An arginine on one helix of the target, a Christensenella type II toxin-antitoxin system RelE/ParE family toxin, stands out at this site: the starting antibody Fv meets it with a salt bridge, a hydrogen bond and a nearby positive charge. All structures and binding effects here are computed estimates, and none has been tested by experiment.

Target: MGYKVRLTESARKDLRGIGDYIYFDLKEPETSRDIVQGILDSAEALRETPARHEFIDNKVLAKMGVRKQYYKNYVVFYRIIETALEVQIFAILHMRVDAKAVLIKRLK

Starting Fv: VH: EVQLVESGGGLVQPGGSLRLSCAASGFTISDYEMHWVRQAPGKGLEWVAGIYPSSSKTYYADSVKGRFTISADTSKNTAYLQMNSLRAEDTAVYYCARRGDFLGSGLEYWGQGTLVTVSS VL: DIQMTQSPSSLSASVGDRVTITCRASQDIFFLLAWYQQKPGKAPKLLISWGDDLQSGVPSRFSGSGSGTDFTLTISSLQPEDFATYYCQQDKRLPLTFGQGTKVEIK

Here is the predicted structure of the unmutated complex.
Amino acid sequence: MGYKVRLTESARKDLRGIGDYIYFDLKEPETSRDIVQGILDSAEALRETPARHEFIDNKVLAKMGVRKQYYKNYVVFYRIIETALEVQIFAILHMRVDAKAVLIKRLK
Amino acid sequence: EVQLVESGGGLVQPGGSLRLSCAASGFTISDYEMHWVRQAPGKGLEWVAGIYPSSSKTYYADSVKGRFTISADTSKNTAYLQMNSLRAEDTAVYYCARRGDFLGSGLEYWGQGTLVTVSS
Amino acid sequence: DIQMTQSPSSLSASVGDRVTITCRASQDIFFLLAWYQQKPGKAPKLLISWGDDLQSGVPSRFSGSGSGTDFTLTISSLQPEDFATYYCQQDKRLPLTFGQGTKVEIK
């Protein structure tokens, strides 16, 4: 029995923004679908072994249980909520974004 | 106003061919995914084919692969479905549909449909 | 392919009733689910995308919920114009697949 993987509303909006940028701004609708599918497939894989992936390199956020997983140029940030057997994805950001402030704000 | 108008349906014998057209207005077809969805009489909805007109990349349901060809002519703002080797089970109303303005929006705009009847 | 299963296949209800239709996906589709209404002789009409995003112009009595594999369409107070067949559709990957439909009849 694996974990349930759930995106918070903020992470859902991140994914929409990524998809929409590629689709409408870059005019790459097929690439947009492929990227969104790849991010979601990599997130689904967390059902099996969510604790295998590294904590984030920030000491404060790592102490709060924040972990990361890469898909191409994107980073999926999540926590494991053991009492609910849930992997909570709360941010999906491009790897070039300075994530610290975003992640701290969403964990308040 | 976004509009999709299908045409080209009709009666055809098994093994025959038809070409359906989907004329689009109110948007530029090359900016969107275009799809064909069919509905046999009294039955549910079945996705048939999709195209990204900007790249001309196409996708097909297994039930029509090798027999149907989806295409687009961006200069006429029109999508097409060429249907060959038609079978009785291809009898349906054929709808043209456009994906909405953002990824994951579903099929936001639909035409009125055109009936294809495959019968001796 | 992702199979979509709706329940019930048909139902009858009175004006004012709360109606619930469920849809189950054979694989996790997260929130990438759409709901459509189709009246006889008409094309389907998109009601809800992304599991719970109500389309512009759709009455607020319609709502969607769920994520993962289990989804629900709710009509909070059924109206005479809501007599129709309802379809769910997964929008995660090709081929796009629809549920078999749920026919809602007014008593």

Numbering is sequential along each chain. Binder residues are marked heavy or light, and all others belong to the target. Each mutant is made from and compared with the parent, the best design so far.

Problem: Would the light F31K mutant be predicted to outcompete the parent for the target?

Solution: No, it would plausibly lose by a wide margin. In CDR-L1, light F31 packs against L7 and R12. Lysine removes the ring and may repel R12, but the mutant cannot be placed reliably enough to tell.

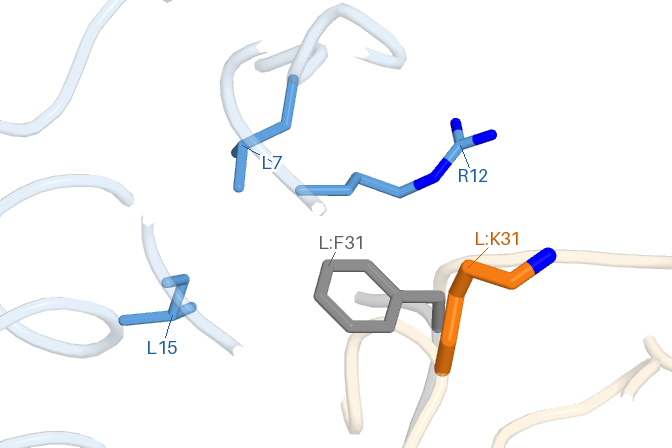
Light F31K, with the old side chain gray, the new one orange and target L7, R12 and L15 blue. Throughout, dashed lines are the polar contacts of just the one model drawn; some don't hold up in repeat predictions, and the text doesn't count them.

Problem: Briefly, what does heavy Y52N do to predicted binding?

Solution: It impairs it. The CDR-H2 tyrosine rests on P29 and E30 and hydrogen-bonds to R33, whereas asparagine, probably too short, only grazes E30. Heavy Y59 also loses its hydrogen bond to E30.

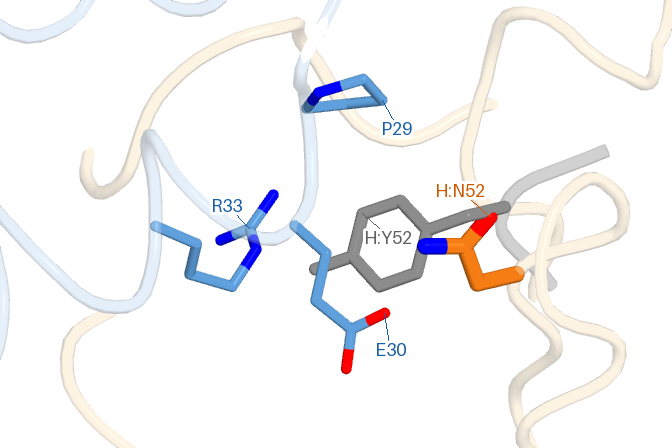
Heavy Y52N with target P29, E30 and R33.

Problem: Should heavy S55Y be considered a predicted downgrade?

Solution: Yes, a large one. This CDR-H2 serine hardly reaches E30, while tyrosine packs against E28 and P29 and hydrogen-bonds to the K27 backbone. These added contacts leave the loss unexplained.

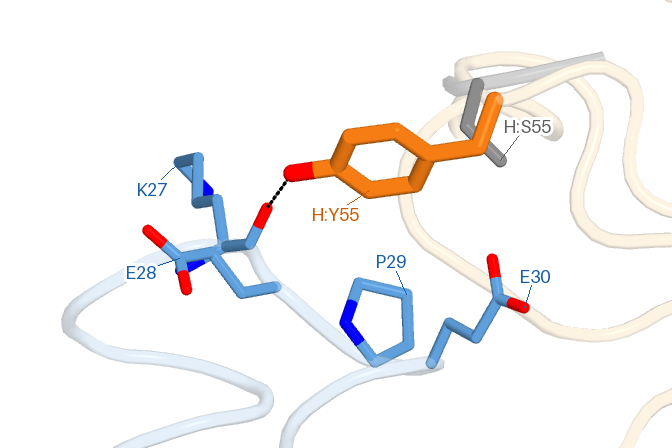
Heavy S55Y with target K27, E28, P29 and E30.

Problem: Would light F31R be expected to outcompete the parent?

Solution: No, it would plausibly lose badly. No dependable binding mode emerges. Like lysine, arginine puts positive charge where a ring lay against L7 and R12, which likely suits neither neighbor.

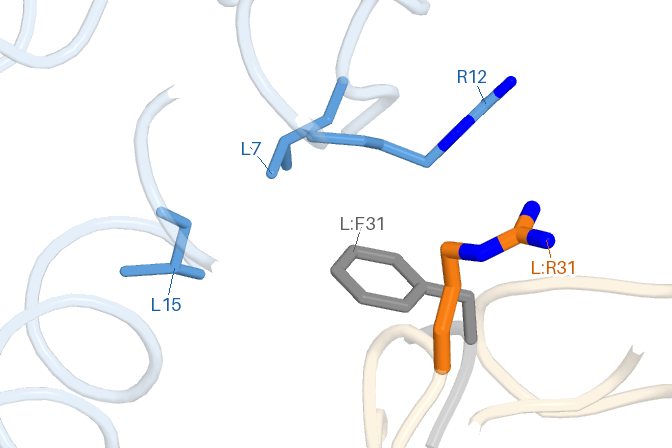
Light F31R with target L7, R12 and L15.

Problem: How do heavy K57Y, heavy L103G and light L32Q together affect predicted binding?

Solution: They impair it severely. In the parent, heavy K57 forms a salt bridge with E30, heavy L103 packs against R33 and V36, and light L32 covers L40. The mutant gives up that charge and both leucines, and its placement is uncertain. No single mutation can be blamed.

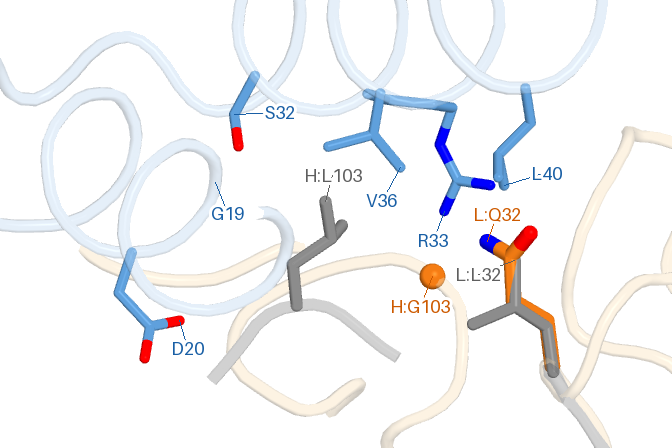
Heavy L103G and light L32Q laid onto the parent's pose, near target R33, V36 and L40.

Problem: Is light F31S a downgrade in the predictions?

Solution: Yes, though a milder one than lysine or arginine. Serine still touches R12 but loses L7. This suggests that removing the hydrophobic ring is costly, and that positive charge adds to the cost.

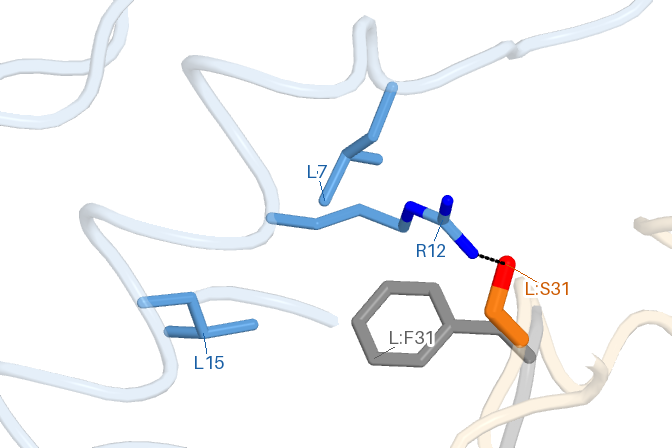
Light F31S with target L7, R12 and L15.

Problem: Would heavy Y32R be predicted to beat the parent?

Solution: Plausibly not; they look evenly matched, and the parent stays. Either side chain at this CDR-H1 position merely brushes Y23 and F24, so there seems little to gain or lose.

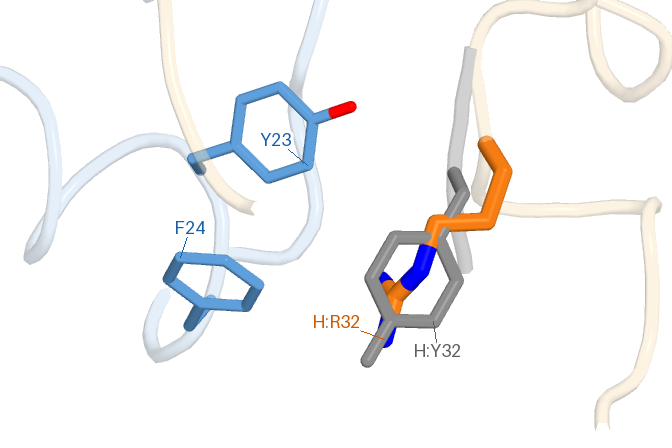
Heavy Y32R with target Y23 and F24.

Problem: What do heavy Y59S, heavy G100R and light F30R together do to predicted binding?

Solution: They impair it. Heavy S59 loses tyrosine's hydrogen bond to E30. Heavy R100, replacing a glycine that skimmed F24, packs against it and pairs with D20 but sits near positive R16. Light R30 trades packing on L7, L40 and E44 for a salt bridge to E44. The binder also shifts, breaking the heavy K57 bridge to E30, so the causes are entangled.

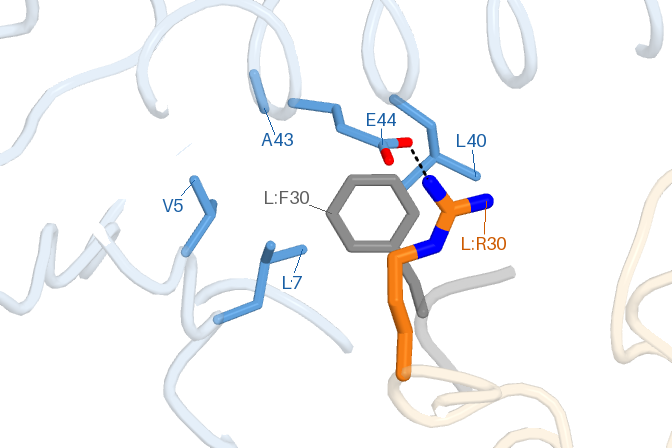
Light F30R with target V5, L7, L40, A43 and E44.

Problem: Should heavy D101Y count as a predicted downgrade?

Solution: No, it is an upgrade and becomes the parent. This CDR-H3 aspartate packs only against F24. Tyrosine packs against both Y23 and F24, hydrogen-bonds to R16 and D20, and makes a backbone hydrogen bond with R33. Neighboring heavy F102 gains L15, G19 and V36. A ring with a polar tip seems to suit this aromatic and charged patch, although heavy Y52 loses its bond to R33 and light D53 its bridge to R16.

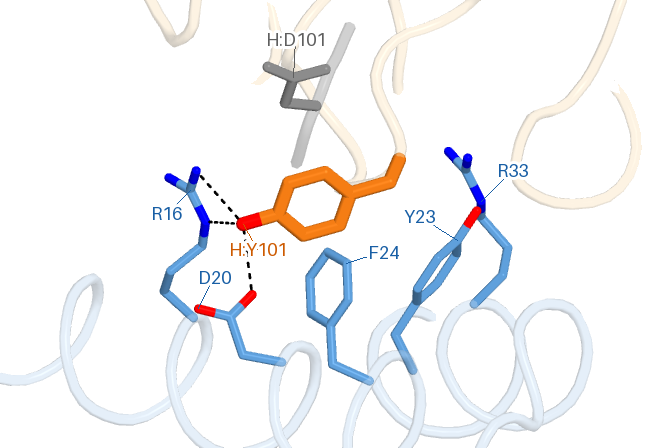
Heavy D101Y, with the old binder laid onto the new pose, near target R16, D20, Y23, F24 and R33.

Problem: Would heavy Y52R be expected to outcompete this parent?

Solution: No, it would plausibly lose. Arginine keeps tyrosine's packing on E30 and adds a salt bridge to it, but approaches positive R33. That repulsion, along with loosened contacts to R16 and V36 elsewhere, may outweigh the gain.

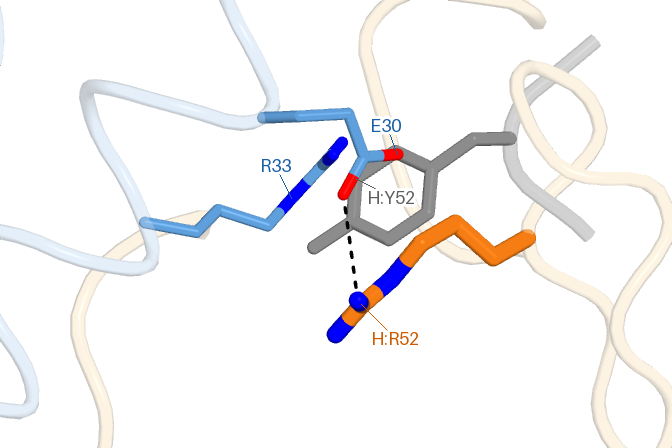
Heavy Y52R with target E30 and R33.

Problem: Briefly, how does light D28L affect predicted binding?

Solution: It improves it, and the mutation is carried forward. The CDR-L1 aspartate forms a salt bridge with R47, while leucine packs against V5, E44 and R47. Covering valine and the carbon stems of charged side chains is apparently worth more than the ion pair, especially with acidic E44 nearby.

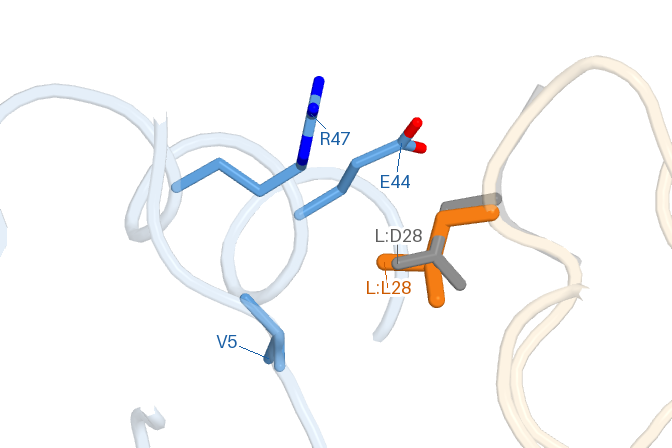
Light D28L with target V5, E44 and R47.

Problem: Is the reversion heavy Y101D a predicted downgrade?

Solution: Yes. Aspartate retains F24 but gives up Y23 and the hydrogen bonds to R16, D20 and R33. A new bridge from light D91 to R33 evidently does not compensate, which supports the value of tyrosine here.

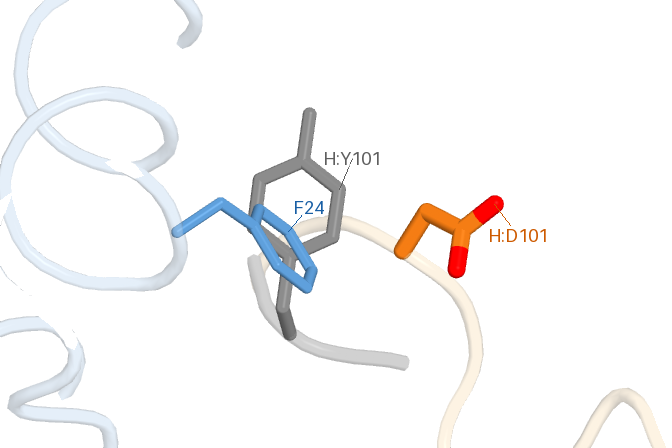
Heavy Y101D, with the old binder laid onto the new pose, near target F24.

Problem: With light L28 now present, would heavy Y52R be predicted to outcompete the parent?

Solution: Plausibly not; they look about equal, and the parent is kept. Where tyrosine packs on E30, arginine bridges to both E30 and D34. It still crowds R33, however, and heavy K57 loses its bridge to E30, so the changes may cancel. The contacts do not show why light L28 would alter the result.

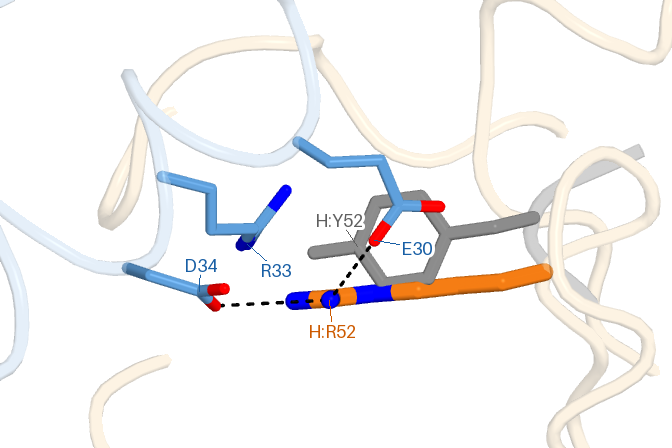
Heavy Y52R with target E30, R33 and D34.

Problem: What does heavy L103D do to predicted binding?

Solution: It impairs it. The CDR-H3 leucine lies against V36 and Q37. Aspartate keeps V36 and pairs with R33 but loses Q37, while heavy Y101 loses its bond to D20. Placing a carboxylate against nonpolar surface probably costs more than the bridge returns.

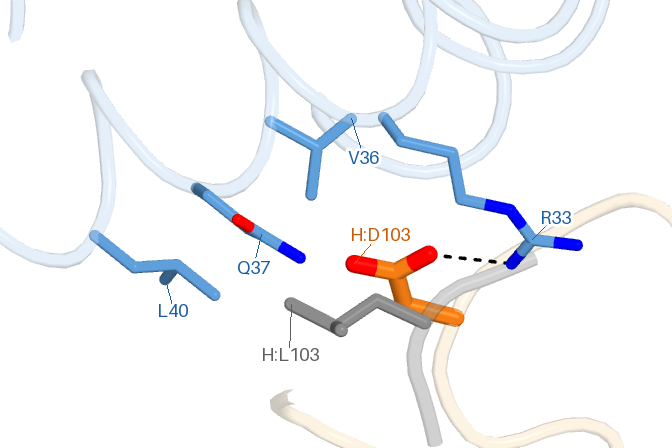
Heavy L103D with target R33, V36, Q37 and L40.

Problem: Should heavy D31E, heavy L103R and light F31Y together be considered a predicted downgrade?

Solution: Yes, a steep one. In the parent these positions supply, respectively, a backbone hydrogen bond with Y23, packing on V36 and Q37, and packing on R12. The mutant finds no convincing placement. Arginine close to R33 is one suspect, but the mutations cannot be separated.

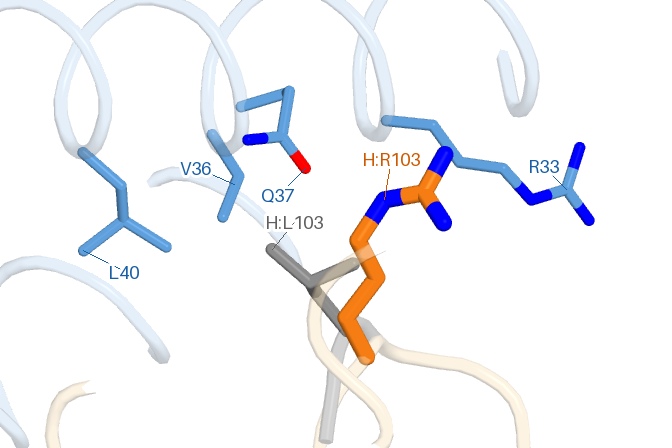
Heavy L103R with target R33, V36, Q37 and L40.

Problem: Would heavy F102L be expected to outcompete the parent?

Solution: Plausibly not; the two come out level, and the parent stays. Leucine keeps phenylalanine's contacts with R16 and G19 but loses L15 and V36. Light F31 and light L32 regain L7 and L40, perhaps making up the difference.

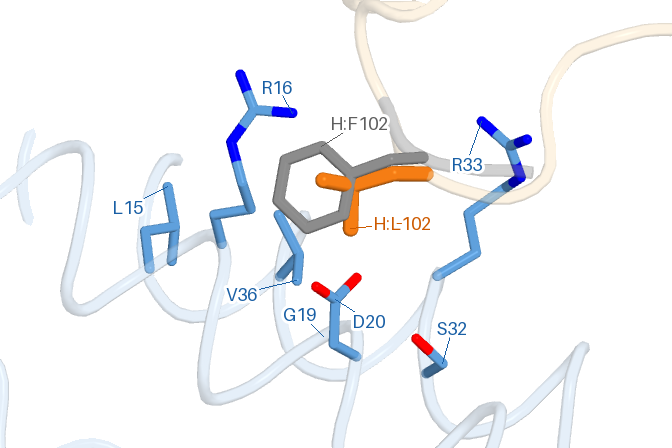
Heavy F102L with target L15, R16, G19 and V36.

Problem: How do heavy G100Y, heavy Y101D and light F30M together affect predicted binding?

Solution: They impair it greatly. Heavy Y100 lacks glycine's backbone hydrogen bond to R33 and scarcely meets R16 and F24. Heavy D101 pairs with R16 but loses Y23 and sits near acidic D20. Light M30 keeps V5 and L40 but loses phenylalanine's hold on L7, A43 and E44. The reversion is unfavorable alone, and the other mutations may deepen the loss.

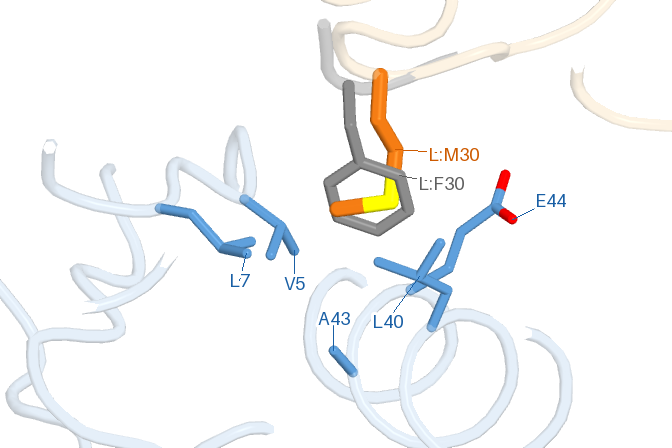
Light F30M with target V5, L7, L40, A43 and E44.

Problem: Are heavy Y52R, heavy F102L and heavy L103P together a predicted downgrade?

Solution: No, an upgrade, and all three are kept. Heavy R52 still packs on E30 and bridges to D34, despite lying near R33. Heavy S54 and heavy S55 now hydrogen-bond to E30, while heavy K57 loses its bridge. Heavy L102 sheds L15, R16 and V36, keeps G19 and bonds to R33 through its backbone. Heavy P103 adds R33 to the packing on V36 and Q37. Proline may steady the loop, but it is never tried alone, and the other two mutations are each neutral in this parent, so the credit belongs to the combination.

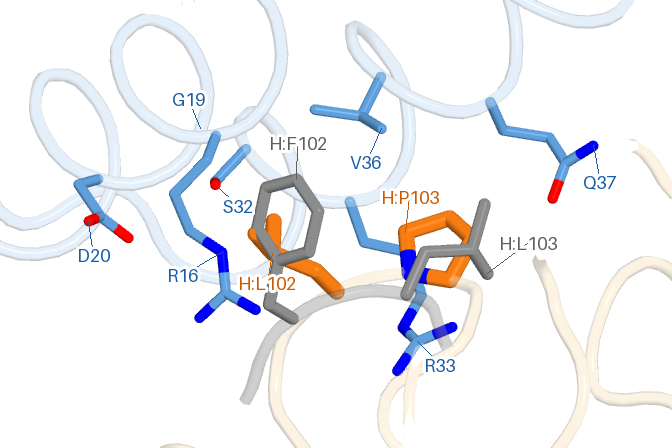
Heavy F102L and heavy L103P with target R16, G19, R33, V36 and Q37.

This mutant is the best design overall, with a confidently modeled interface and far better predicted binding than the start. It carries heavy Y52R, heavy D101Y, heavy F102L, heavy L103P and light D28L.

Final Fv: VH: EVQLVESGGGLVQPGGSLRLSCAASGFTISDYEMHWVRQAPGKGLEWVAGIRPSSSKTYYADSVKGRFTISADTSKNTAYLQMNSLRAEDTAVYYCARRGYLPGSGLEYWGQGTLVTVSS VL: DIQMTQSPSSLSASVGDRVTITCRASQLIFFLLAWYQQKPGKAPKLLISWGDDLQSGVPSRFSGSGSGTDFTLTISSLQPEDFATYYCQQDKRLPLTFGQGTKVEIK

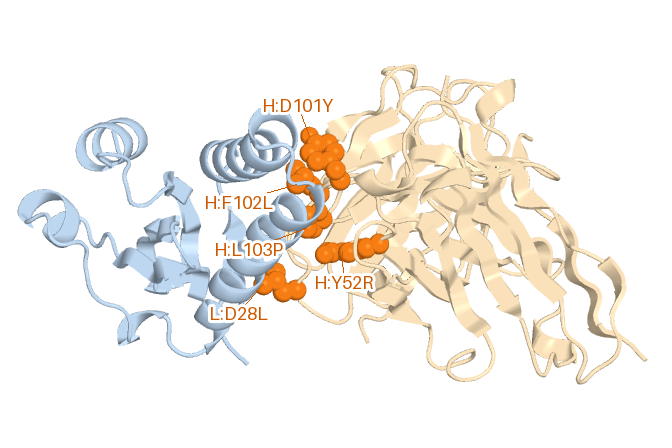
The final complex, with the target pale blue, the binder pale orange and side chains that differ from the start as orange spheres.

The predictions favor hydrophobic cover over V5, L7, L40 and their neighbors, supplied by leucine at light 28 and light 32 and phenylalanine at light 30 and light 31. Around it, light W50, light D52 and light D53 engage R12 and R16, while light K92 and light R93 pair with E44 and D41, although these positions are never varied.

In the heavy chain, the predictions favor tyrosine at heavy 101 against D20, Y23 and F24, and nonpolar residues at heavy 102 and heavy 103. R33 is held by heavy E33 and the CDR-H3 backbone, including heavy G100. Serines at heavy 54 and heavy 55 meet E30, and arginine at heavy 52 appears in an improved design only alongside heavy L102 and heavy P103.

The models argue against positive or small polar side chains at light 31, asparagine at heavy 52, tyrosine at heavy 55, and aspartate at heavy 101 or heavy 103. On this target, a new salt bridge is not expected to make up reliably for lost packing.